Supplementary note: single mutations in a helical minibinder against the ATPase subunit of a glycine betaine/L-proline transporter

The target is the ATPase subunit of the glycine betaine/L-proline ABC transporter from Enterobacteriaceae, and the sequence used here may be one domain of it. Such subunits hydrolyse ATP to power import across the bacterial inner membrane. All structures and binding outcomes in this note are computed, not measured, and experiments could disagree with them.

Target sequence: MQAGDVTDQQPTITVQRSTPLQEAFATMDDNDMRSVTVVDEDGKPLGFVKRREARGATGRCEEMLHTFKVTGKAEENLRVVLSKLYEHNTVWMPIVDEEGRYSGEISQDYIADYLSSGRTRRRLNP

Starting binder, 92 residues: SAEEIRRLAREAREVLKELLAAASRFSPEDRRLLKGMVNLFGSGKGSPSQYANALRVILDLLESGELSERDRRRFLREFDRIFREIRRELRQ

Computed backbone of the complex, before any changes:
Amino acid sequence: MQAGDVTDQQPTITVQRSTPLQEAFATMDDNDMRSVTVVDEDGKPLGFVKRREARGATGRCEEMLHTFKVTGKAEENLRVVLSKLYEHNTVWMPIVDEEGRYSGEISQDYIADYLSSGRTRRRLNP
Amino acid sequence: SAEEIRRLAREAREVLKELLAAASRFSPEDRRLLKGMVNLFGSGKGSPSQYANALRVILDLLESGELSERDRRRFLREFDRIFREIRRELRQ
Repeated sequence: MQAGDVTDQQPTITVQRSTPLQEAFATMDDNDMRSVTVVDEDGKPLGFVKRREARGATGRCEEMLHTFKVTGKAEENLRVVLSKLYEHNTVWMPIVDEEGRYSGEISQDYIADYLSSGRTRRRLNP
Repeated sequence: SAEEIRRLAREAREVLKELLAAASRFSPEDRRLLKGMVNLFGSGKGSPSQYANALRVILDLLESGELSERDRRRFLREFDRIFREIRRELRQ
């Protein structure tokens, strides 16, 4: 199973670089998100904004960007994705498609559950 | 107790390094995954939930991985004990 197979089934919630921080906060608050990915006009990830820092802030998202420690590619298998998460000591990362567009994100918890299922074992150990 | 979880994580890291030394016949992907888990357990920053999830993956890899039966039984016993202790701490 590839990362893109997972992210294709997710709703994608992002904000633009020019989005006001108060709007980004509302987006995160409405969707119970701790952070939101900021994309450019082509949908490519620039970084993310944290809900706590956006609360009551003025300005645009591009002014308060955090960078990702690591990113995954849609064609990478989930074992590679999980390895990258452990290697970079992070719990989640964004996934990009072949054009570099943000496609979603994947967490350690999701992959651990997937890999420890009986169906996962049969696929990974033919 | 946060201190007990940190102790269990350190113990898991040491047993995992021993597993890696015995796991020469595991796939390169599985060995990479196990090495990443050494980093997780050694970081001091993992949550108990992350440790439990990593231990579940290790137990699965031990059932499918190529080891002697003696090594398989030993590592299953060690990791299963640590997994149970972490789960006990999570219930507290």

The starting design is a helical minibinder that meets the target through its helices 2 and 3. On helix 2, the binder's Leu33, Met37 and Leu40 rest against the target's Tyr86, and Leu33 also reaches the target's Leu82. Charged and polar binder residues surround them: Asp30 forms a salt bridge with the target's Arg79, Arg32 forms one with the target's Glu87 and lies against its Ser83, Glu29 hydrogen-bonds to its Asn77, and Asn39 hydrogen-bonds to the backbone of its Tyr86. On helix 3, the binder's Arg56 pairs with the target's Asp113 and hydrogen-bonds to its Ser116. Nearby, Asn53 hydrogen-bonds to the target's Asp109, Gln50 to its Gln108, and both Asn53 and Val57 sit on its Ala112. This design is the first baseline.

Round 1 is arginine 56 to valine, on helix 3, and predicted affinity is about the same, so the baseline stays. Arg56 had a salt bridge with the target's Asp113 and a hydrogen bond to its Ser116; Val56 instead lies against the target's Ala112 and Leu115. The modelled pose shifts, and contacts made by the binder's Glu29, Arg32 and Asn39 are lost. The new nonpolar contact may offset the lost polar ones.

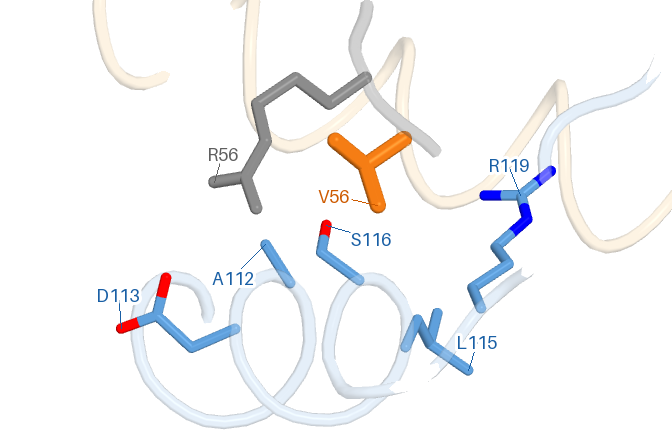
Close-up of arginine 56 to valine, with the old side chain in gray, the new one in orange and the target's Ala112, Asp113, Leu115, Ser116 and Arg119 in blue. Each close-up shows one of several predicted models, with close polar atoms joined by dashes; the text follows the consensus of the predictions, so the two can differ.

Round 2 turns to helix 2 with arginine 32 to alanine, which is predicted to bind worse than the baseline and is not kept. Arg32 lay against the target's Ser83 and paired with its Glu87, whereas Ala32 only grazes Ser83. The binder's Glu29 also loses its hydrogen bond to the target's Asn77. Alanine is short and uncharged, so the loss of the pairing with Glu87 probably contributes.

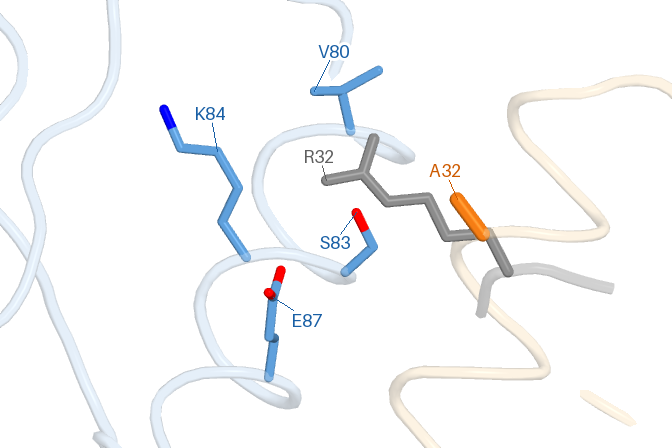
Close-up of arginine 32 to alanine, with the target's Val80, Ser83, Lys84 and Glu87.

In round 3 the mutation is alanine 54 to aspartate, on helix 3. It is a far poorer predicted binder, and the baseline is unchanged. Ala54 lightly touches the target's Tyr86; with Asp54, the model no longer settles on a trustworthy placement of the binder. A likely reason is that a larger, charged side chain suits this spot beside an aromatic ring poorly.

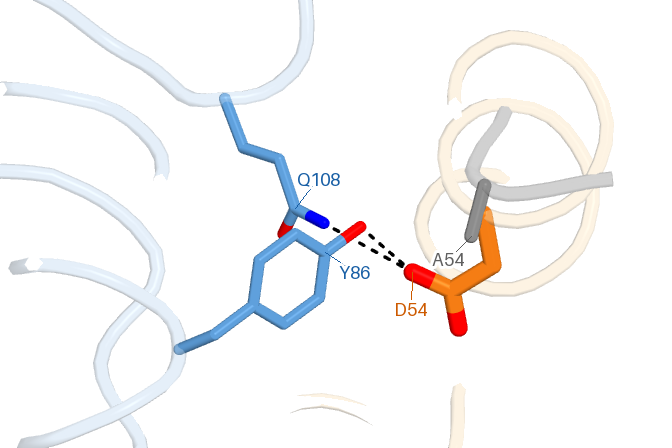
Close-up of alanine 54 to aspartate, with the target's Tyr86 and Gln108.

Round 4 changes asparagine 39 to arginine, on helix 2, with no real change in predicted affinity; the baseline stands. Asn39 hydrogen-bonded to the backbone of the target's Tyr86, while Arg39 lies along the target's Glu87. One polar contact gives way to another with an oppositely charged residue, which may be why the two come out level.

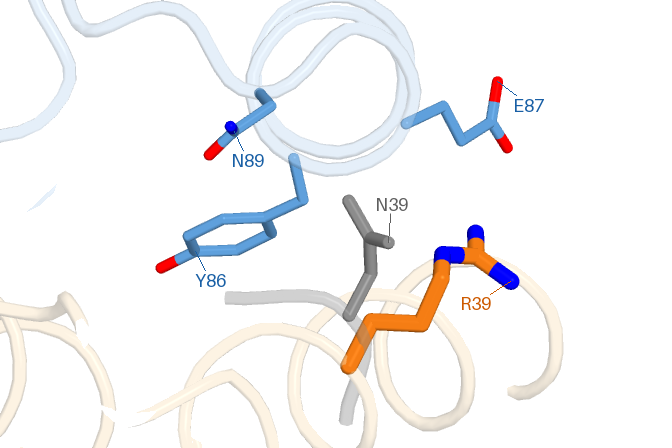
Close-up of asparagine 39 to arginine, with the target's Tyr86, Glu87 and Asn89.

Round 5 is aspartate 30 to serine, on helix 2. This variant is predicted to bind better, and it becomes the new baseline. Asp30 held a salt bridge with the target's Arg79, yet Ser30 merely brushes that residue. Elsewhere, the binder's Asn39 gains a hydrogen bond to the target's Asn89. The contacts do not clearly explain the gain, since a salt bridge is given up for little in its place.

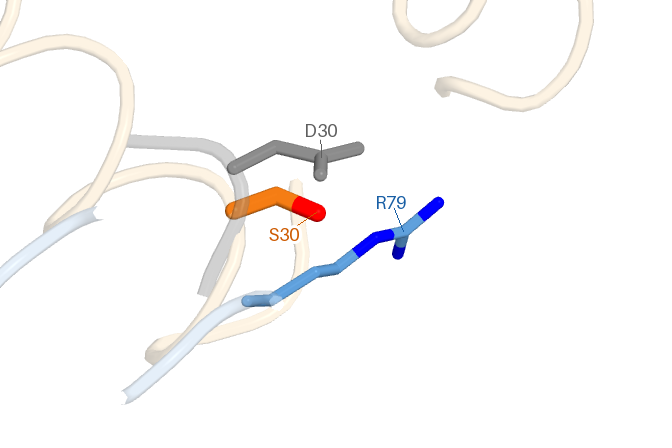
Close-up of aspartate 30 to serine, with the target's Arg79.

Round 6 returns to position 32, this time arginine to aspartate, and predicted affinity decreases sharply; the serine 30 design remains the baseline. Arg32 still lies against the target's Ser83 and pairs with its Glu87. With Asp32, no reliable binding pose emerges. Reversing the charge puts a negative side chain where the target presents a negative one, and repulsion is the probable cause.

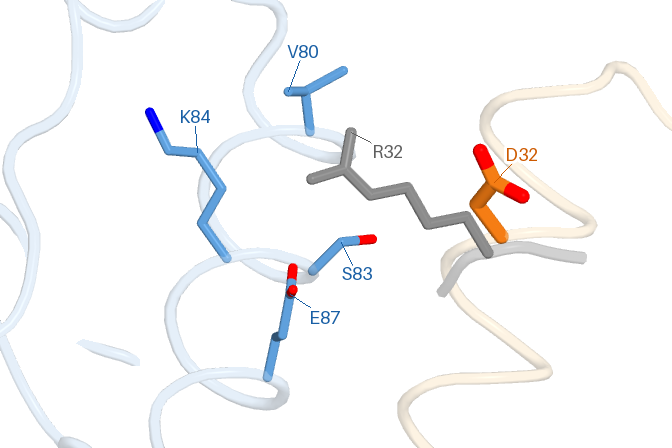
Close-up of arginine 32 to aspartate, with the target's Val80, Ser83, Lys84 and Glu87.

Round 7 makes leucine 33 a tyrosine, on helix 2, and the result is a much poorer predicted binder, so it is dropped. In the baseline, Leu33 sits against the target's Arg79, Leu82, Ser83 and Tyr86. The tyrosine variant gives no dependable pose. Tyrosine is bulkier than leucine and carries a hydroxyl, so it may not fit among these neighbours.

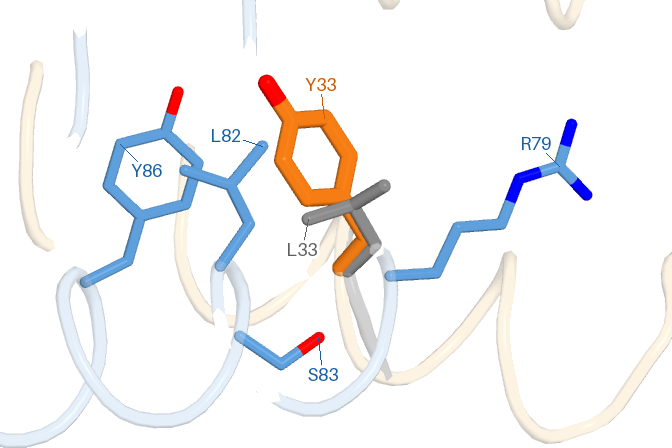
Close-up of leucine 33 to tyrosine, the variant laid onto the earlier design's pose, with the target's Arg79, Leu82, Ser83 and Tyr86.

Round 8 tries leucine 33 to tryptophan. Again the variant is predicted to bind far worse, and the baseline holds. The same four target contacts of Leu33 are at stake, and the model again fails to place the binder with confidence. Tryptophan is largely nonpolar, so size seems the likelier problem here.

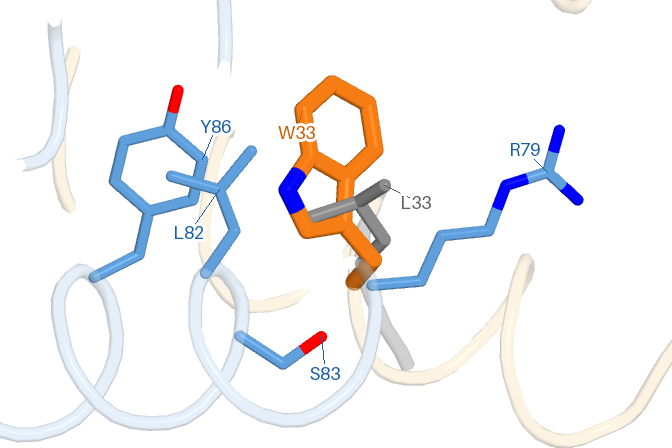
Close-up of leucine 33 to tryptophan, the variant laid onto the earlier design's pose, with the target's Arg79, Leu82, Ser83 and Tyr86.

Round 9 replaces glutamate 29 with glutamine, at the start of the helix 2 contact surface, and is a poorer predicted binder than the baseline, which is retained. Glu29 lightly touches the target's Asn77, Val80 and Ser83; Gln29 keeps only the light touches on Val80 and Ser83. On helix 3, the binder's Arg56 no longer lies against the target's Asp113. The two side chains are nearly the same size, so the lost negative charge may matter, but such small contact changes explain little.

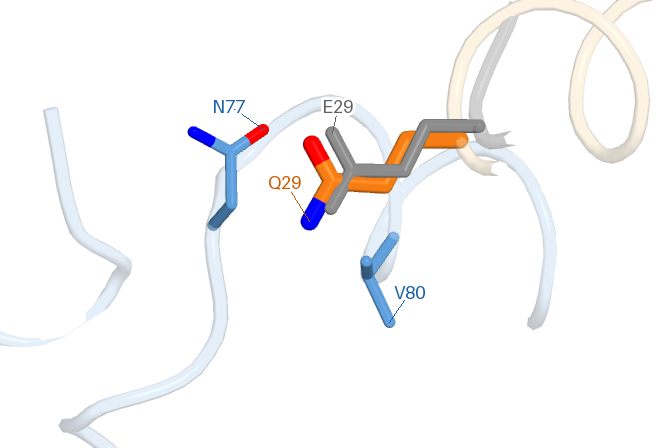
Close-up of glutamate 29 to glutamine, with the target's Asn77 and Val80.

Round 10 comes back to leucine 33, now to asparagine, and predicted affinity falls steeply; the baseline does not move. Asn33 is not bulkier than leucine, but it is polar, and once more no convincing pose results. The probable reason is that a polar side chain cannot replace leucine's nonpolar contact with the target's Leu82 and Tyr86.

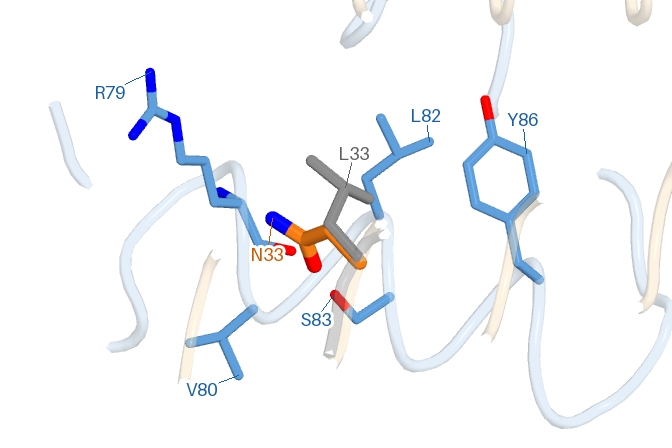
Close-up of leucine 33 to asparagine, the variant laid onto the earlier design's pose, with the target's Arg79, Val80, Leu82, Ser83 and Tyr86.

Round 11 is aspartate 60 to tryptophan, on helix 3. Predicted affinity increases, and the variant becomes the new baseline, now carrying Ser30 and Trp60. Asp60 formed salt bridges with the target's Arg79 and Arg119; Trp60 instead lies across the target's Arg79 and Leu115. The pose shifts, bringing the binder's Glu29 against Arg79 and its Arg56 against Ala112, while Asn39 loses its hydrogen bonds to Tyr86 and Asn89. A broad aromatic surface over Arg79 and Leu115 plausibly outweighs the lost charge pairs, though the shift blurs the cause.

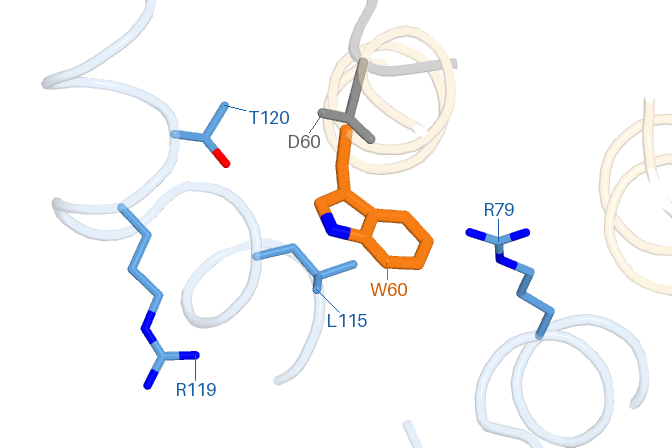
Close-up of aspartate 60 to tryptophan, with the target's Arg79, Leu115, Arg119 and Thr120.

Round 12 repeats arginine 56 to valine on this newer baseline, and the two are predicted to bind about equally well; the arginine stays. Arg56 touches the target's Ala112 and pairs with its Asp113, whereas Val56 keeps only the Ala112 contact. Meanwhile the binder's Val57 reaches the target's Leu82 and Trp60 reaches its Leu78. These added nonpolar contacts may compensate for the missing salt bridge.

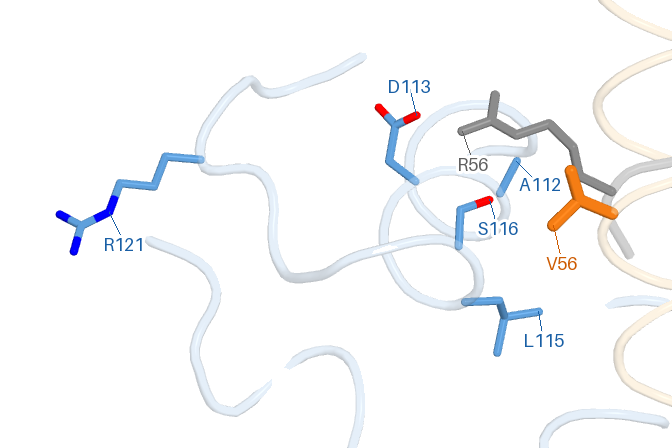
Close-up of arginine 56 to valine on the later baseline, with the target's Ala112, Asp113, Leu115, Ser116 and Arg121.

Round 13 mutates leucine 61 to arginine, on helix 3, and the variant is predicted to bind far worse than the baseline, which stays. Leu61 rests against the target's Arg79, and Arg61 places a second positive charge close to it. Some contacts form elsewhere, including a hydrogen bond from the binder's Glu29 to the backbone of the target's Val80, but Ser30 loses its hydrogen bond to Arg79 and Leu33 its contact there. Repulsion between like charges is the likely reason.

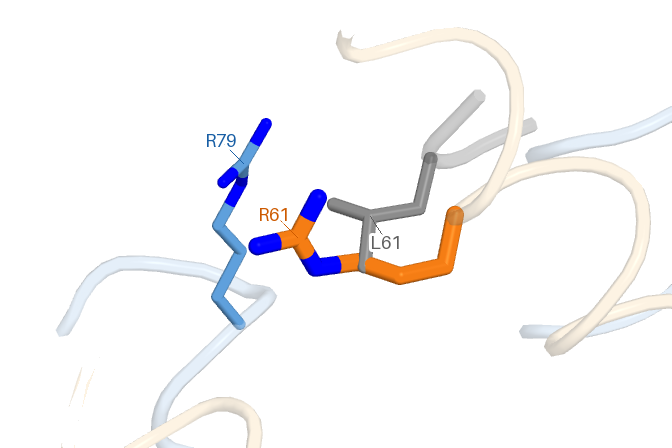
Close-up of leucine 61 to arginine, with the target's Arg79.

Round 14 takes serine 30 to glutamine, which is a far poorer predicted binder and is set aside. In the current baseline Ser30 hydrogen-bonds to the target's Arg79. Gln30 could also hydrogen-bond in principle, yet the model finds no pose it trusts. Glutamine's greater length may be what the site does not accommodate.

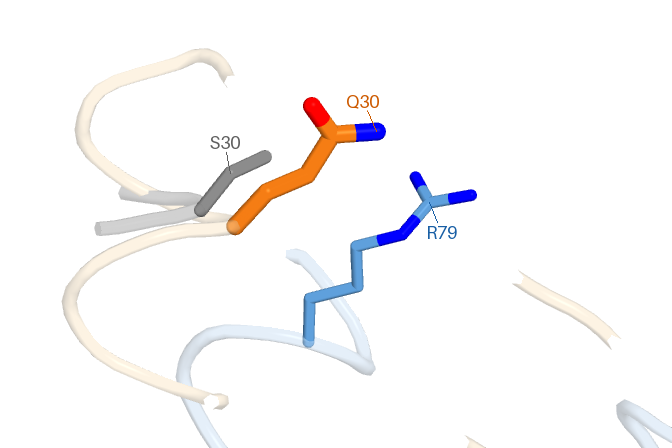
Close-up of serine 30 to glutamine, with the target's Arg79.

Round 15, glutamate 63 to glutamine on helix 3, leaves predicted affinity essentially where it was, and the baseline is kept. Neither side chain holds a lasting contact with the target, which fits the flat result.

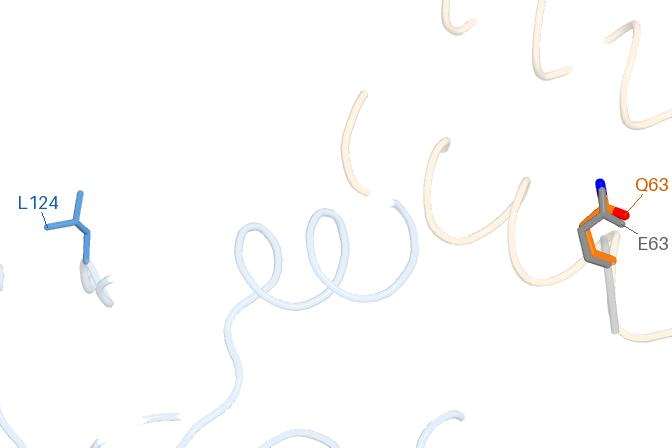
Close-up of glutamate 63 to glutamine, with the target's Leu124.

Round 16 is asparagine 53 to proline, on helix 3, and it is neither a better nor a poorer predicted binder, so the baseline carries on. Asn53 hydrogen-bonds to the target's Asp109 and sits on its Ala112; Pro53 keeps Ala112 and adds Gln108. The binder's Gln50 gains a hydrogen bond to Gln108, and Trp60 touches Leu78. These gains may balance the lost hydrogen bond.

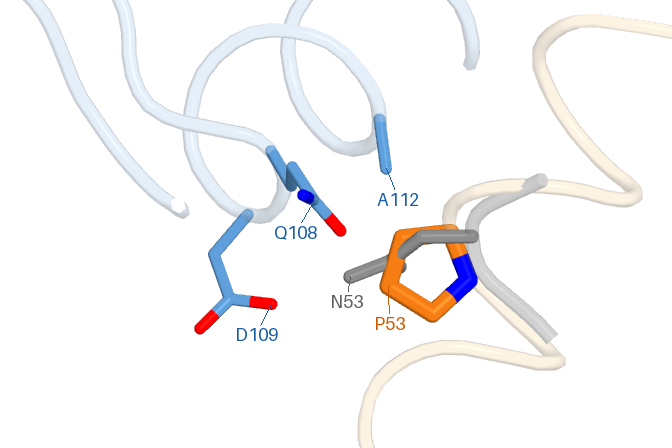
Close-up of asparagine 53 to proline, with the target's Gln108, Asp109 and Ala112.

Round 17 changes glycine 36 to alanine, on helix 2. The variant is predicted to bind better and becomes the new baseline, with Ser30, Trp60 and Ala36 together. Gly36 just touches the target's Tyr86, and Ala36 adds only a slight touch on Glu87. The binder's Trp60 gains contact with the target's Leu78, while Leu33 loses Tyr86. The contacts explain little of this; alanine favors a helix more than glycine does, so a steadier helix 2 is one possible reason.

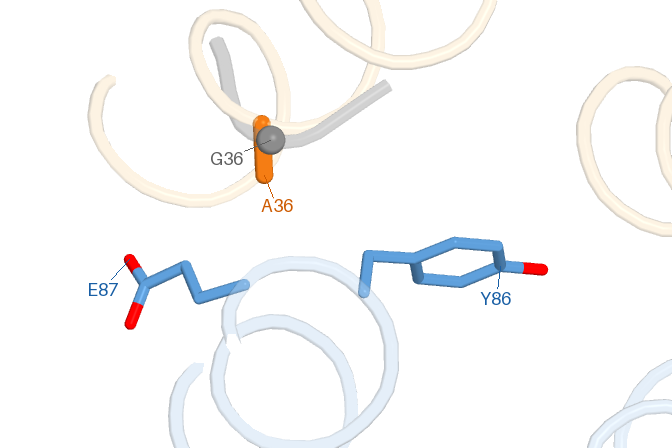
Close-up of glycine 36 to alanine, with the target's Tyr86 and Glu87.

Round 18, aspartate 80 to methionine on helix 4, gives no meaningful change in predicted affinity, and the baseline remains. The residue has no stable contact with the target before or after, so a neutral result is unsurprising.

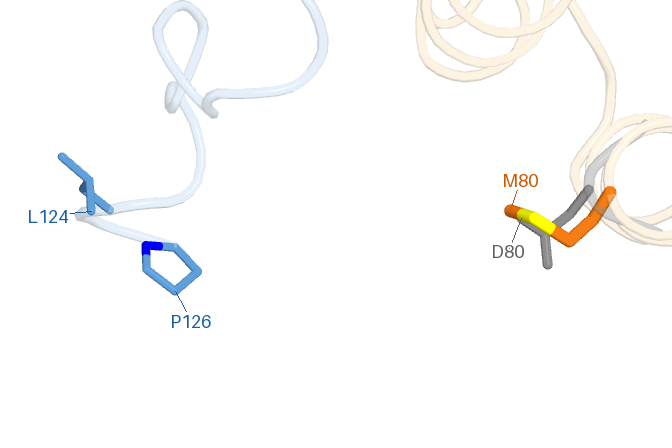
Close-up of aspartate 80 to methionine, with the target's Leu124 and Pro126.

Round 19 replaces arginine 32 with tyrosine, and predicted affinity decreases, so the baseline is kept. Arg32 lies against the target's Ser83 and Glu87 and forms a salt bridge with Glu87. Tyr32 touches both, adds Val80 and hydrogen-bonds to Glu87, but it has no positive charge to pair with that glutamate. The missing charge is the likely cost, even though the binder's Leu33, Ala36 and Val57 gain contacts. Trp60 loses Leu78.

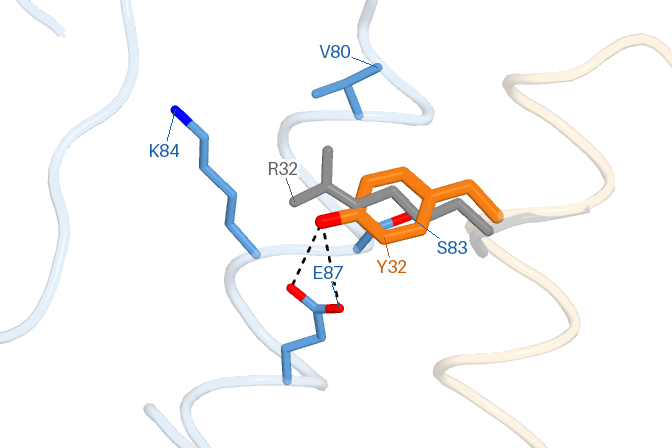
Close-up of arginine 32 to tyrosine, with the target's Val80, Ser83, Lys84 and Glu87.

The best design overall is the one from round 17, which differs from the start by serine 30, alanine 36 and tryptophan 60. It is predicted to bind far better than the starting design, and its modelled interface is confident.

Final binder: SAEEIRRLAREAREVLKELLAAASRFSPESRRLLKAMVNLFGSGKGSPSQYANALRVILWLLESGELSERDRRRFLREFDRIFREIRRELRQ

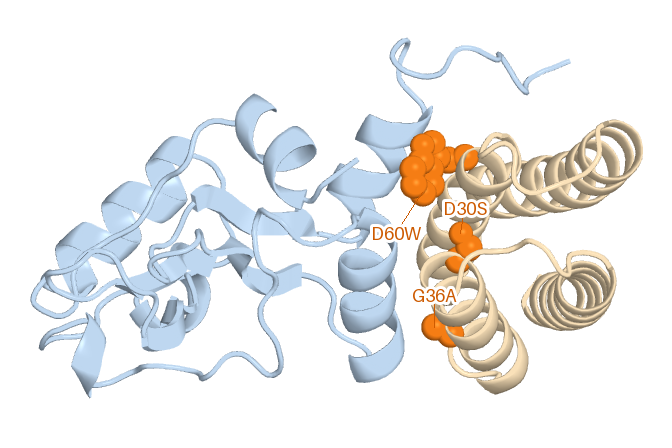
The whole final complex, with the target in pale blue, the binder in pale orange and the side chains that differ from the start shown as orange spheres.

What the predictions favor is a nonpolar core flanked by well-chosen charges. At the core, position 33 calls for leucine: tyrosine, tryptophan and asparagine all fail badly there, so both added bulk and added polarity look risky. In the final model Leu33 lies against the target's Arg79 and Leu82, while Met37 and Leu40, never varied, cover its Tyr86. Position 54, also beside Tyr86, should stay small and uncharged, at least in preference to aspartate.

Position 32 wants a positive side chain facing the target's Glu87. Alanine and tyrosine are both predicted to be worse, and aspartate much worse. Around the target's Arg79, the favored neighbours are a short polar serine at 30, a broad aromatic tryptophan at 60 and a nonpolar leucine at 61. A salt bridge to Arg79 is not essential at 30 or 60, since replacing the aspartate improves the prediction in each case, but an added positive charge at 61 is strongly disfavored, as is the longer glutamine at 30. Glutamate is preferred to glutamine at 29, for reasons the contacts leave unclear, and alanine to glycine at 36, perhaps through helix stability.

Other positions are more forgiving. Arginine and valine are predicted to be equivalent at 56, as are asparagine and proline at 53, and asparagine and arginine at 39, although the last was compared only in the starting design. Positions 63 and 80 lie outside the steady contacts, and the mutations tried there change little. Against this target, the predictions therefore reward keeping Leu33 and Arg32, fitting side chains of suitable size and charge around Arg79, and avoiding negative charge near Glu87.